The target was the protein component of ribonuclease P, the enzyme that trims the 5′ ends of precursor tRNAs, from an unclassified member of the candidate division Zixibacteria. Its binding site spanned a helix bearing aromatic and charged side chains, the neighbouring strands, and loops rich in basic residues.

Target sequence: MKDESLPKLLILKSKKEFEEVFEKGSRKSSGNLTIYCYTSNQPGIKFGFLADKRIKKSVSRNKLKRWLREIVRKNKEKFSSGQKTIFFAKKEALDKTYWDLYADFEKLFE

The binder was a nanobody of 114 residues, which started as: QVQLVESGGGLVQAEGSLRLSCLVSGDDYIDLFIGWYRQAPGKQREFVARIFDMFGDTYADSVRGRFTISKDNSKKTLYLQMGSLQPEDTAVYYCRLLGGEDYWGQGTQVTVSS

Structure prediction before any mutation:
């Protein structure tokens, strides 16, 4: 179980942490996915997962966030110490597959 | 494409009130991170207030208790209710929108006379 999930220590929790990434970080977008990434001097890697609130059903928003967590979990080696990254699933992602999001992820990290 | 248009600025006496509006045209903004910034003459642009539906409102210490941020998603409009205005609140006020991209308005001038 733990080997297949992102530990909670790797998850952005507070409003302040999200705001830091939004204010100081860079933004990239591809189709269905936007990322915000900020690299600090503090060690460690942190991830945030958001889904567009225009997606009315919470079950759908949680599915998209779960897919993004899984994509990140399988690609942890692409991240370096100090990086804080927010993954935002756009409304357009609602009609897409896990693999569509994976393709967007790969494009943003090529 | 998104455009942000601020309005409601003007000249007001100290201790007065103003309500700023920011109309968002283009894409739906209701699930976006949006806020107000200001730039006084000769100073750097500074944060005033922001709203993020997931996390609620955040205010700069200098305006906490005097300013109130709100939004009306059906009208795609962000508001800043400014009360107990002081001369140091004189600035150009800008709205800023994040979500997919980072957008800034052109600004509206607020001048507070003593």
């Amino acid at each position: 179980m733990k080997d297949e999930s992102l530990p909670k220590l790797l998850i952005l929790k507070s409003k302040k942490e999200f705001e830091e990434v939004f204010e100081k970080g860079s933004r990239k977008s591809s189709g269905n996915l936007t990322i915000y990434c900020y690299t600090s001097n503090q060690p460690g890697i942190k991830f945030g997962f958001l889904a567009d609130k225009r997606i009315k059903k919470s079950v759908s928003r949680n599915k998209l966030k779960r897919w993004l967590r899984e994509i990140v979990r399988k690609n942890k080696e692409k991240f370096s110490s100090g990086q804080k990254t927010i993954f935002f699933a756009k409304k357009e992602a609602l009609d897409k597959t896990y693999w569509d999001l994976y393709a967007d992820f790969e494009k943003l990290f090529e | 494409q998104v455009q942000l248009v601020e309005s409601g600025g003007g000249l007001v006496q100290a201790e007065g009130s103003l309500r700023l509006s920011c109309l968002v045209s283009g894409d739906d903004y209701i699930d976006l991170f949006i806020g107000w910034y200001r730039q006084a003459p000769g100073k750097q642009r500074e944060f005033v207030a922001r709203i993020f539906d997931m996390f609620g409102d955040t205010y700069a210490d200098s305006v906490r208790g005097r300013f109130t941020i709100s939004k009306d998603n059906s009208k795609k409009t962000l508001y800043l209710q400014m009360g107990s205005l002081q001369p140091e609140d004189t600035a150009v006020y800008y709205c800023r929108l994040l979500g997919g991209e980072d957008y800034w308005g052109q600004g509206t001038q607020v001048t507070v006379s003593s």

All structures and effects on binding described here were predicted by computation, not measured. Each trial edited the binder and was compared with the best design so far, and only edits that ranked higher were carried forward.

Trial 1 made R50->T in CDR2, where the arginine formed salt bridges with target E19 and E23. The design ranked lower than the start, and no reliable bound arrangement emerged. Threonine is short and neutral, so the likely cause was the loss of a positive charge able to reach these glutamates.

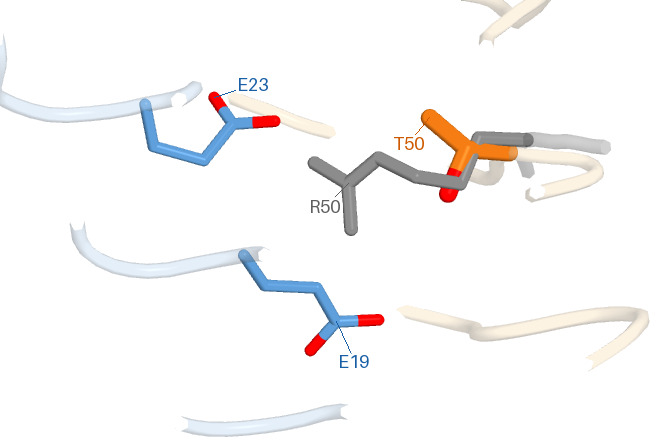
R50->T beside target E19 and E23, with the old side chain gray, the new one orange and target residues blue. Each close-up shows one of several predicted models, with close polar atoms joined by dashes; the text follows the consensus of the predictions, so the two can differ.

Trial 2 combined Y29->D + D57->E + G100->F. Y29 had no lasting contact, while D57 and G100 made backbone hydrogen bonds to target K15 and R27, respectively. This design ranked higher and became the best so far. E57 and F100 kept those bonds, and D29 grazed target K53 and R54. F100 also added a backbone bond to target T34 and lay against N32, L33, T34, F88 and K90. Covering that surface with a ring plausibly helped, although no edit was tested alone.

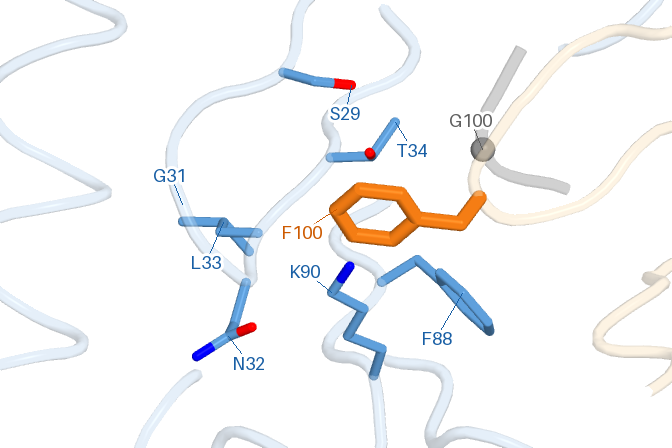
G100->F among target S29, G31, N32, L33, T34, F88 and K90.

Trial 3 tried G99->F in CDR3, at a glycine whose backbone bonded to target Y36. It ranked lower. F99 kept the bond and reached target R54, but binder L32 lost target F88, and binder F100 lost target N32 and L33. The added bulk probably displaced its neighbours.

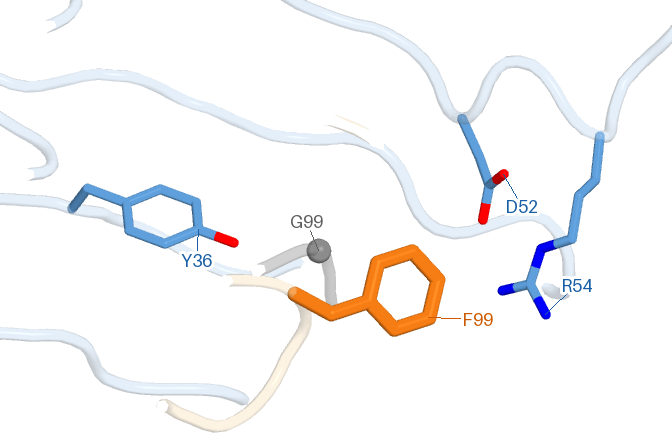
G99->F with target Y36, D52 and R54.

Trial 4 paired R50->K + F100->Y, altering the salt bridges to target E19 and E23 and the ring lying by target T34 and F88. The pair ranked far lower, and the binder could not be placed with confidence. Both edits were chemically conservative, and without dependable contacts neither could be singled out.

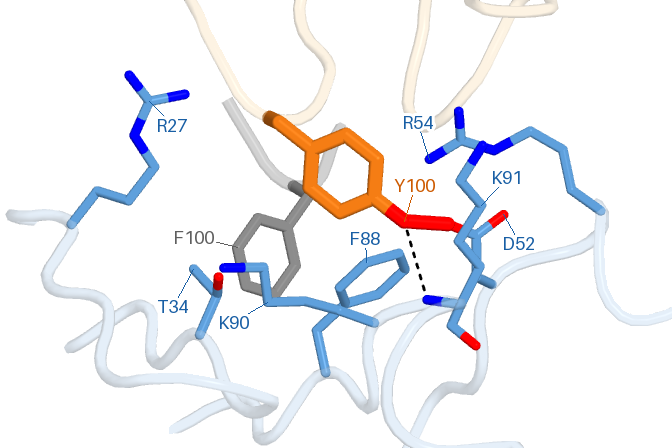
F100->Y with target residues including R27, T34, F88 and K90.

In trial 5, F52->N replaced a CDR2 ring that rested on target F18 and F22. The result ranked far lower and gave no trustworthy pose. A small polar amide was presumably a poor partner for this aromatic patch.

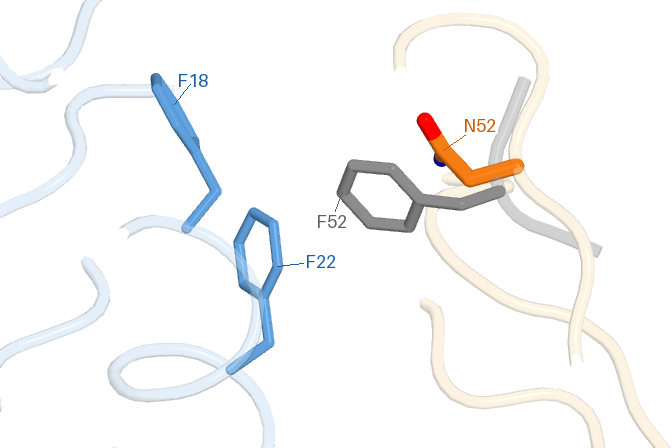
F52->N with target F18 and F22.

Trial 6 made F52->L + L98->I. F52 touched target F18 and F22, while L98 in CDR3 touched target F22 and Y36. The design ranked higher, and both edits were kept. L52 retained target F22, and I98 retained both of its partners. Binder F55 gained target K13, while binder T58 stopped packing against target K15 and binder F100 lost its bond to target R27. The reshaped hydrophobic pair may have fitted better around target F22, though the contacts showed no clear cause.

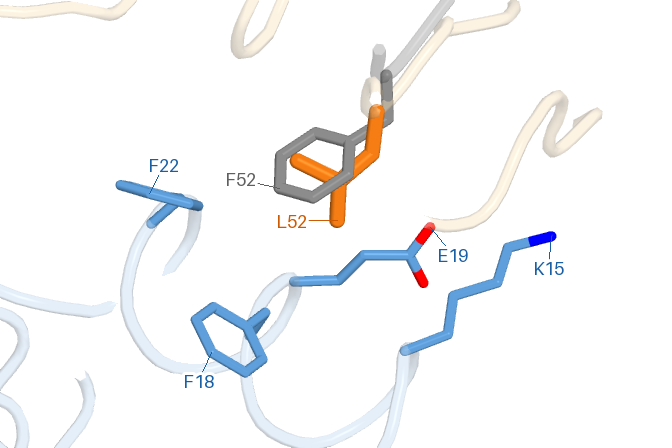
F52->L with target K15, F18, E19 and F22.

Trial 7 changed CDR3 with R96->H + I98->F + F100->T. R96 formed a salt bridge with target E23, I98 met target F22 and Y36, and F100 covered the patch around target T34. This ranked far lower. H96 had no stable partner, F98 added target R27, and T100 bonded to R27 through its backbone but packed only against target F88 and K90. Binder L52 also lost target F22. The missing salt bridge and reduced packing could both have contributed.

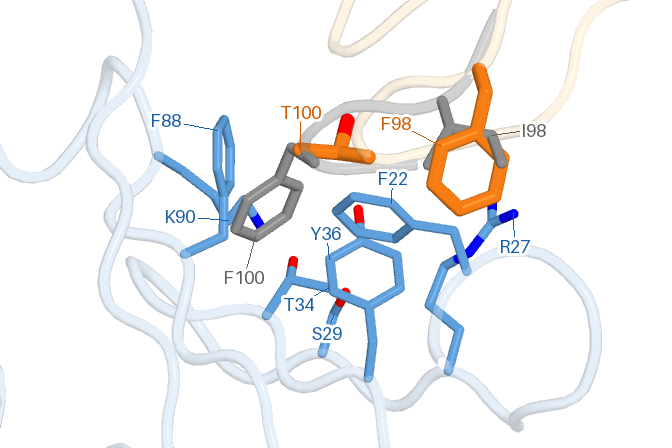
F100->T and I98->F with target F22, R27, S29, T34, Y36, F88 and K90.

Trial 8 tested D29->S + L52->I + G99->F. D29 sat near the like charge of target D52, L52 touched target F22, and G99 bonded to target Y36. The combination ranked far lower. S29 brushed target R54, I52 added target E19, and F99 leaned on target R54 and F88. Binder F100 lost target S29 and N32, suggesting crowding as in trial 3, though the other edits may have shared the blame.

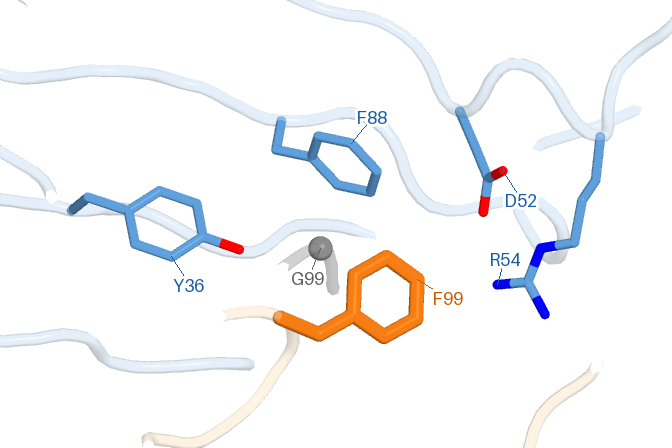
G99->F with target Y36, D52, R54 and F88.

Trial 9 made D29->Y alone, returning the CDR1 aspartate near target D52 to the starting residue. It ranked lower, with the tyrosine only skimming target R54. Despite the nearby acid, a negative charge may have suited a target loop that also carried K53 and R54.

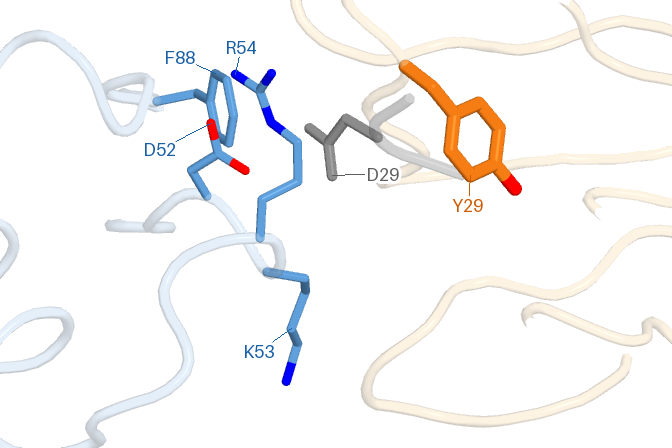
D29->Y with target D52, K53, R54 and F88.

Trial 10 introduced D53->I + T58->H in CDR2. D53 formed a salt bridge with target K53, and T58 hydrogen-bonded to target K15 and E19. The design ranked far lower. Both new residues touched the same partners without those polar bonds, and binder K71 came near the like charge of target K53. Simple contact apparently could not replace matched charges and hydrogen bonds.

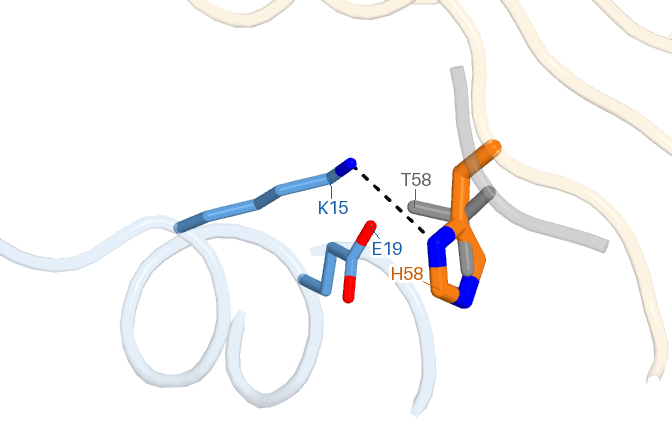
T58->H with target K15 and E19.

Trial 11 brought together D28->N + L52->I + D53->I. The old residues respectively grazed target R54, rested on target F22 and paired with target K53. This ranked far lower. N28 and I53 held no lasting contacts, while I52 touched target F22 and E19, and binder T58 stopped packing against E19. The lost salt bridge was a plausible cause, but was not isolated.

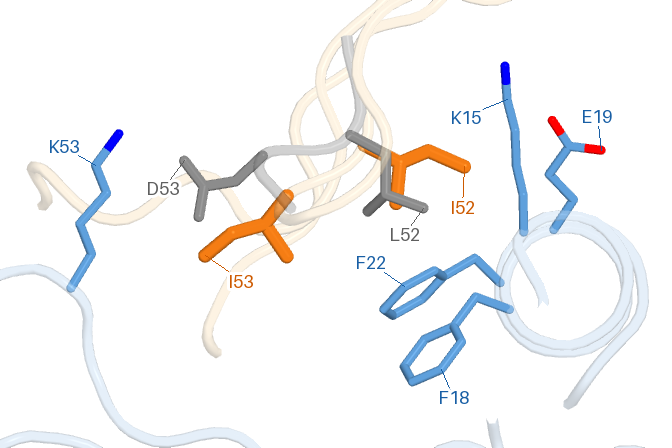
L52->I and D53->I with target K15, F18, E19, F22 and K53.

In trial 12, D53->W + G99->D changed the salt-bridge partner of target K53 and the glycine bonded to target Y36. The pair ranked far lower. W53 lay against target K53, and D99 kept the backbone bond. Binder D31 now bridged to target K53, and binder F100 regained its bond to target R27. These gains seemingly did not offset removing the acid at 53, adding a side chain at 99, or both.

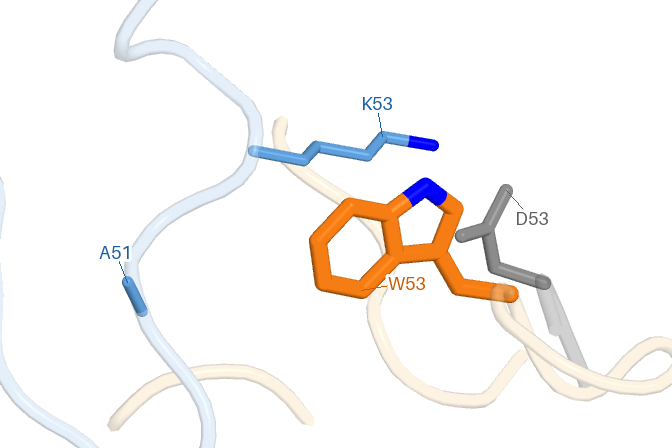
D53->W with target A51 and K53.

Trial 13 made F33->W, enlarging a CDR1 ring that sat against target F22. It ranked lower. W33 spread over target E19, F22 and E23, while binder L32 lost touch with F22. The larger ring may have crowded glutamates already engaged by other binder residues.

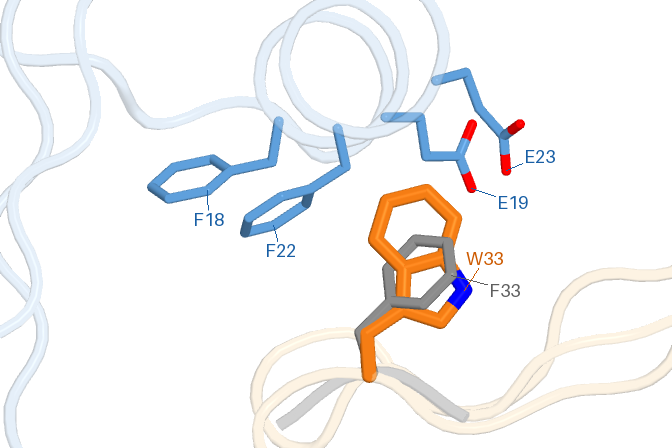
F33->W with target F18, E19, F22 and E23.

Trial 14 made D28->A in CDR1, where the aspartate only brushed target R54. The design ranked higher and became the best so far. Alanine touched that arginine just as lightly, and binder L32 lost target F22, so the contacts did not explain the gain.

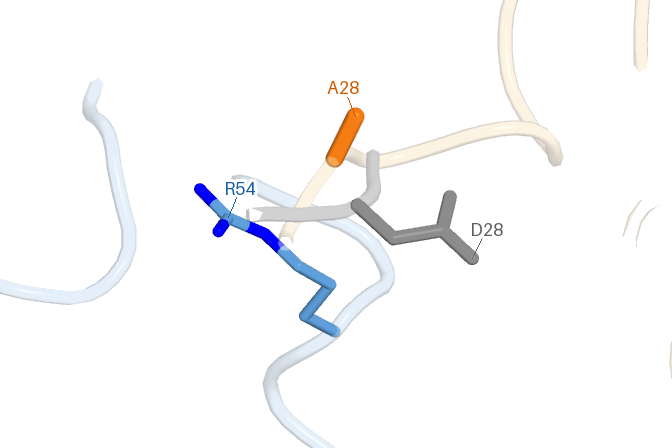
D28->A with target R54.

Trial 15 combined D53->Y + F55->G + E101->D. D53 and E101 formed salt bridges with target K53 and R27, respectively, and F55 covered target K13, S14, K15 and F18. The result ranked lower. D101 kept its bridge, Y53 merely rested on target K53, and G55 offered only a backbone bond to target K15. Losing the ring at 55 or the charge at 53 probably mattered most.

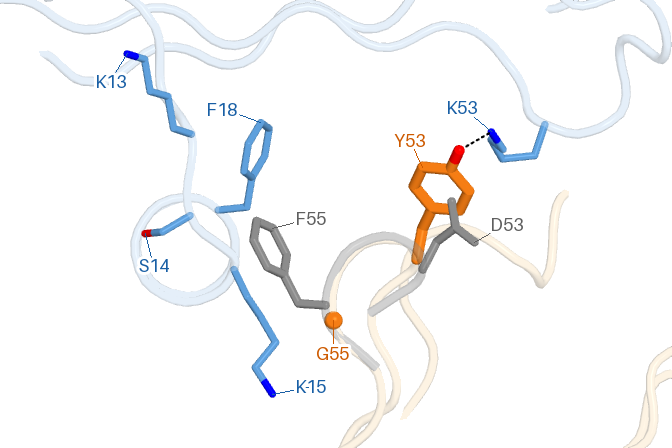
F55->G and D53->Y with target K13, S14, K15, F18 and K53.

Trial 16 tried F33->Y + R50->K, at the ring touching target F22 and the arginine bridging target E19 and E23. It ranked about the same and was not carried forward. K50 preserved the salt bridges, and Y33 gained a hydrogen bond to target E23 as binder Y37 lost its own, perhaps an even exchange. Lysine could therefore serve at 50 in this setting, despite trial 4.

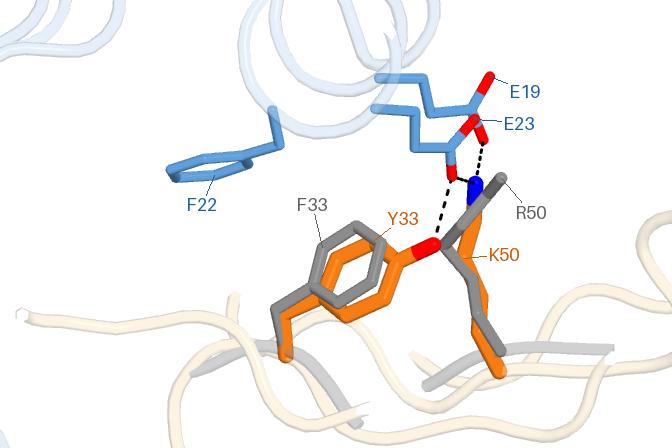
R50->K and F33->Y with target E19, F22 and E23.

Trial 17 made A28->Y + D29->Y + R50->G. A28 grazed target R54, D29 by now hydrogen-bonded to the backbone of target K53, and R50 paired with target E19 and E23. The design ranked far lower, with no reliable pose. As in trial 1, losing the positive charge was a likely cause, although D29->Y had also hurt on its own.

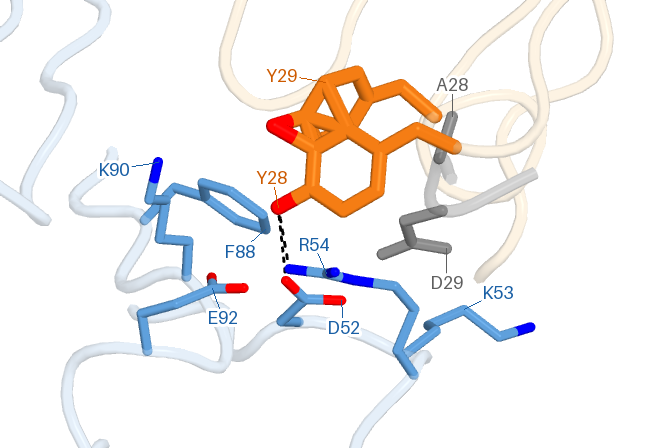
A28->Y and D29->Y with target D52, K53, R54, F88, K90 and E92.

The best design overall came from trial 14 and carried D28->A + Y29->D + F52->L + D57->E + L98->I + G100->F. It ranked far higher than the start, and its interface was predicted with confidence.

Final sequence: QVQLVESGGGLVQAEGSLRLSCLVSGDADIDLFIGWYRQAPGKQREFVARILDMFGETYADSVRGRFTISKDNSKKTLYLQMGSLQPEDTAVYYCRLIGFEDYWGQGTQVTVSS

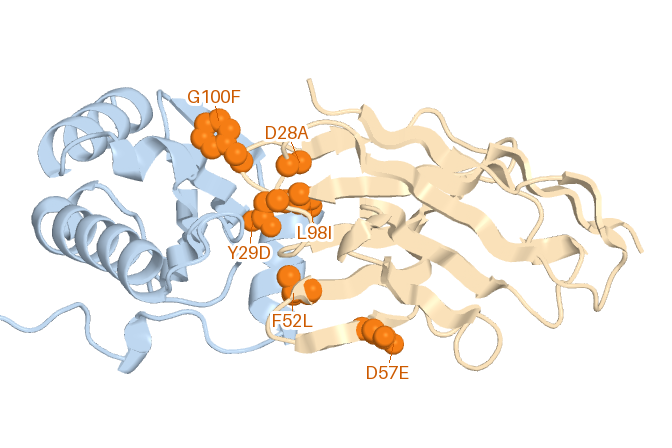
The final complex, with the target pale blue, the binder pale orange and side chains that differ from the start as orange spheres.

The predictions favored a hydrophobic centre surrounded by matched charges. Binder F33, L52 and I98 gathered around target F22, flanked by the rings of binder F55 near target K15 and F18 and binder F100 near target T34 and F88. Target E19 and E23 were best met by long positive side chains at binder 50 and 96, supported by hydrogen bonds from binder Y37 and T58. The target's basic residues were met by binder acids: D27 at R54 and K91, D29 and D53 at K53, and E101 at R27. Alanine was preferred to aspartate at binder 28, and glycine remained the best choice at 99.

On the binder, the predictions disfavored a neutral residue at 50, asparagine at 52, tryptophan at 33, tyrosine at 29 and bulk at 99. Designs that replaced D53, F55, T58, R96 or F100 also ranked lower, though always alongside other edits, so the case for keeping each was less direct.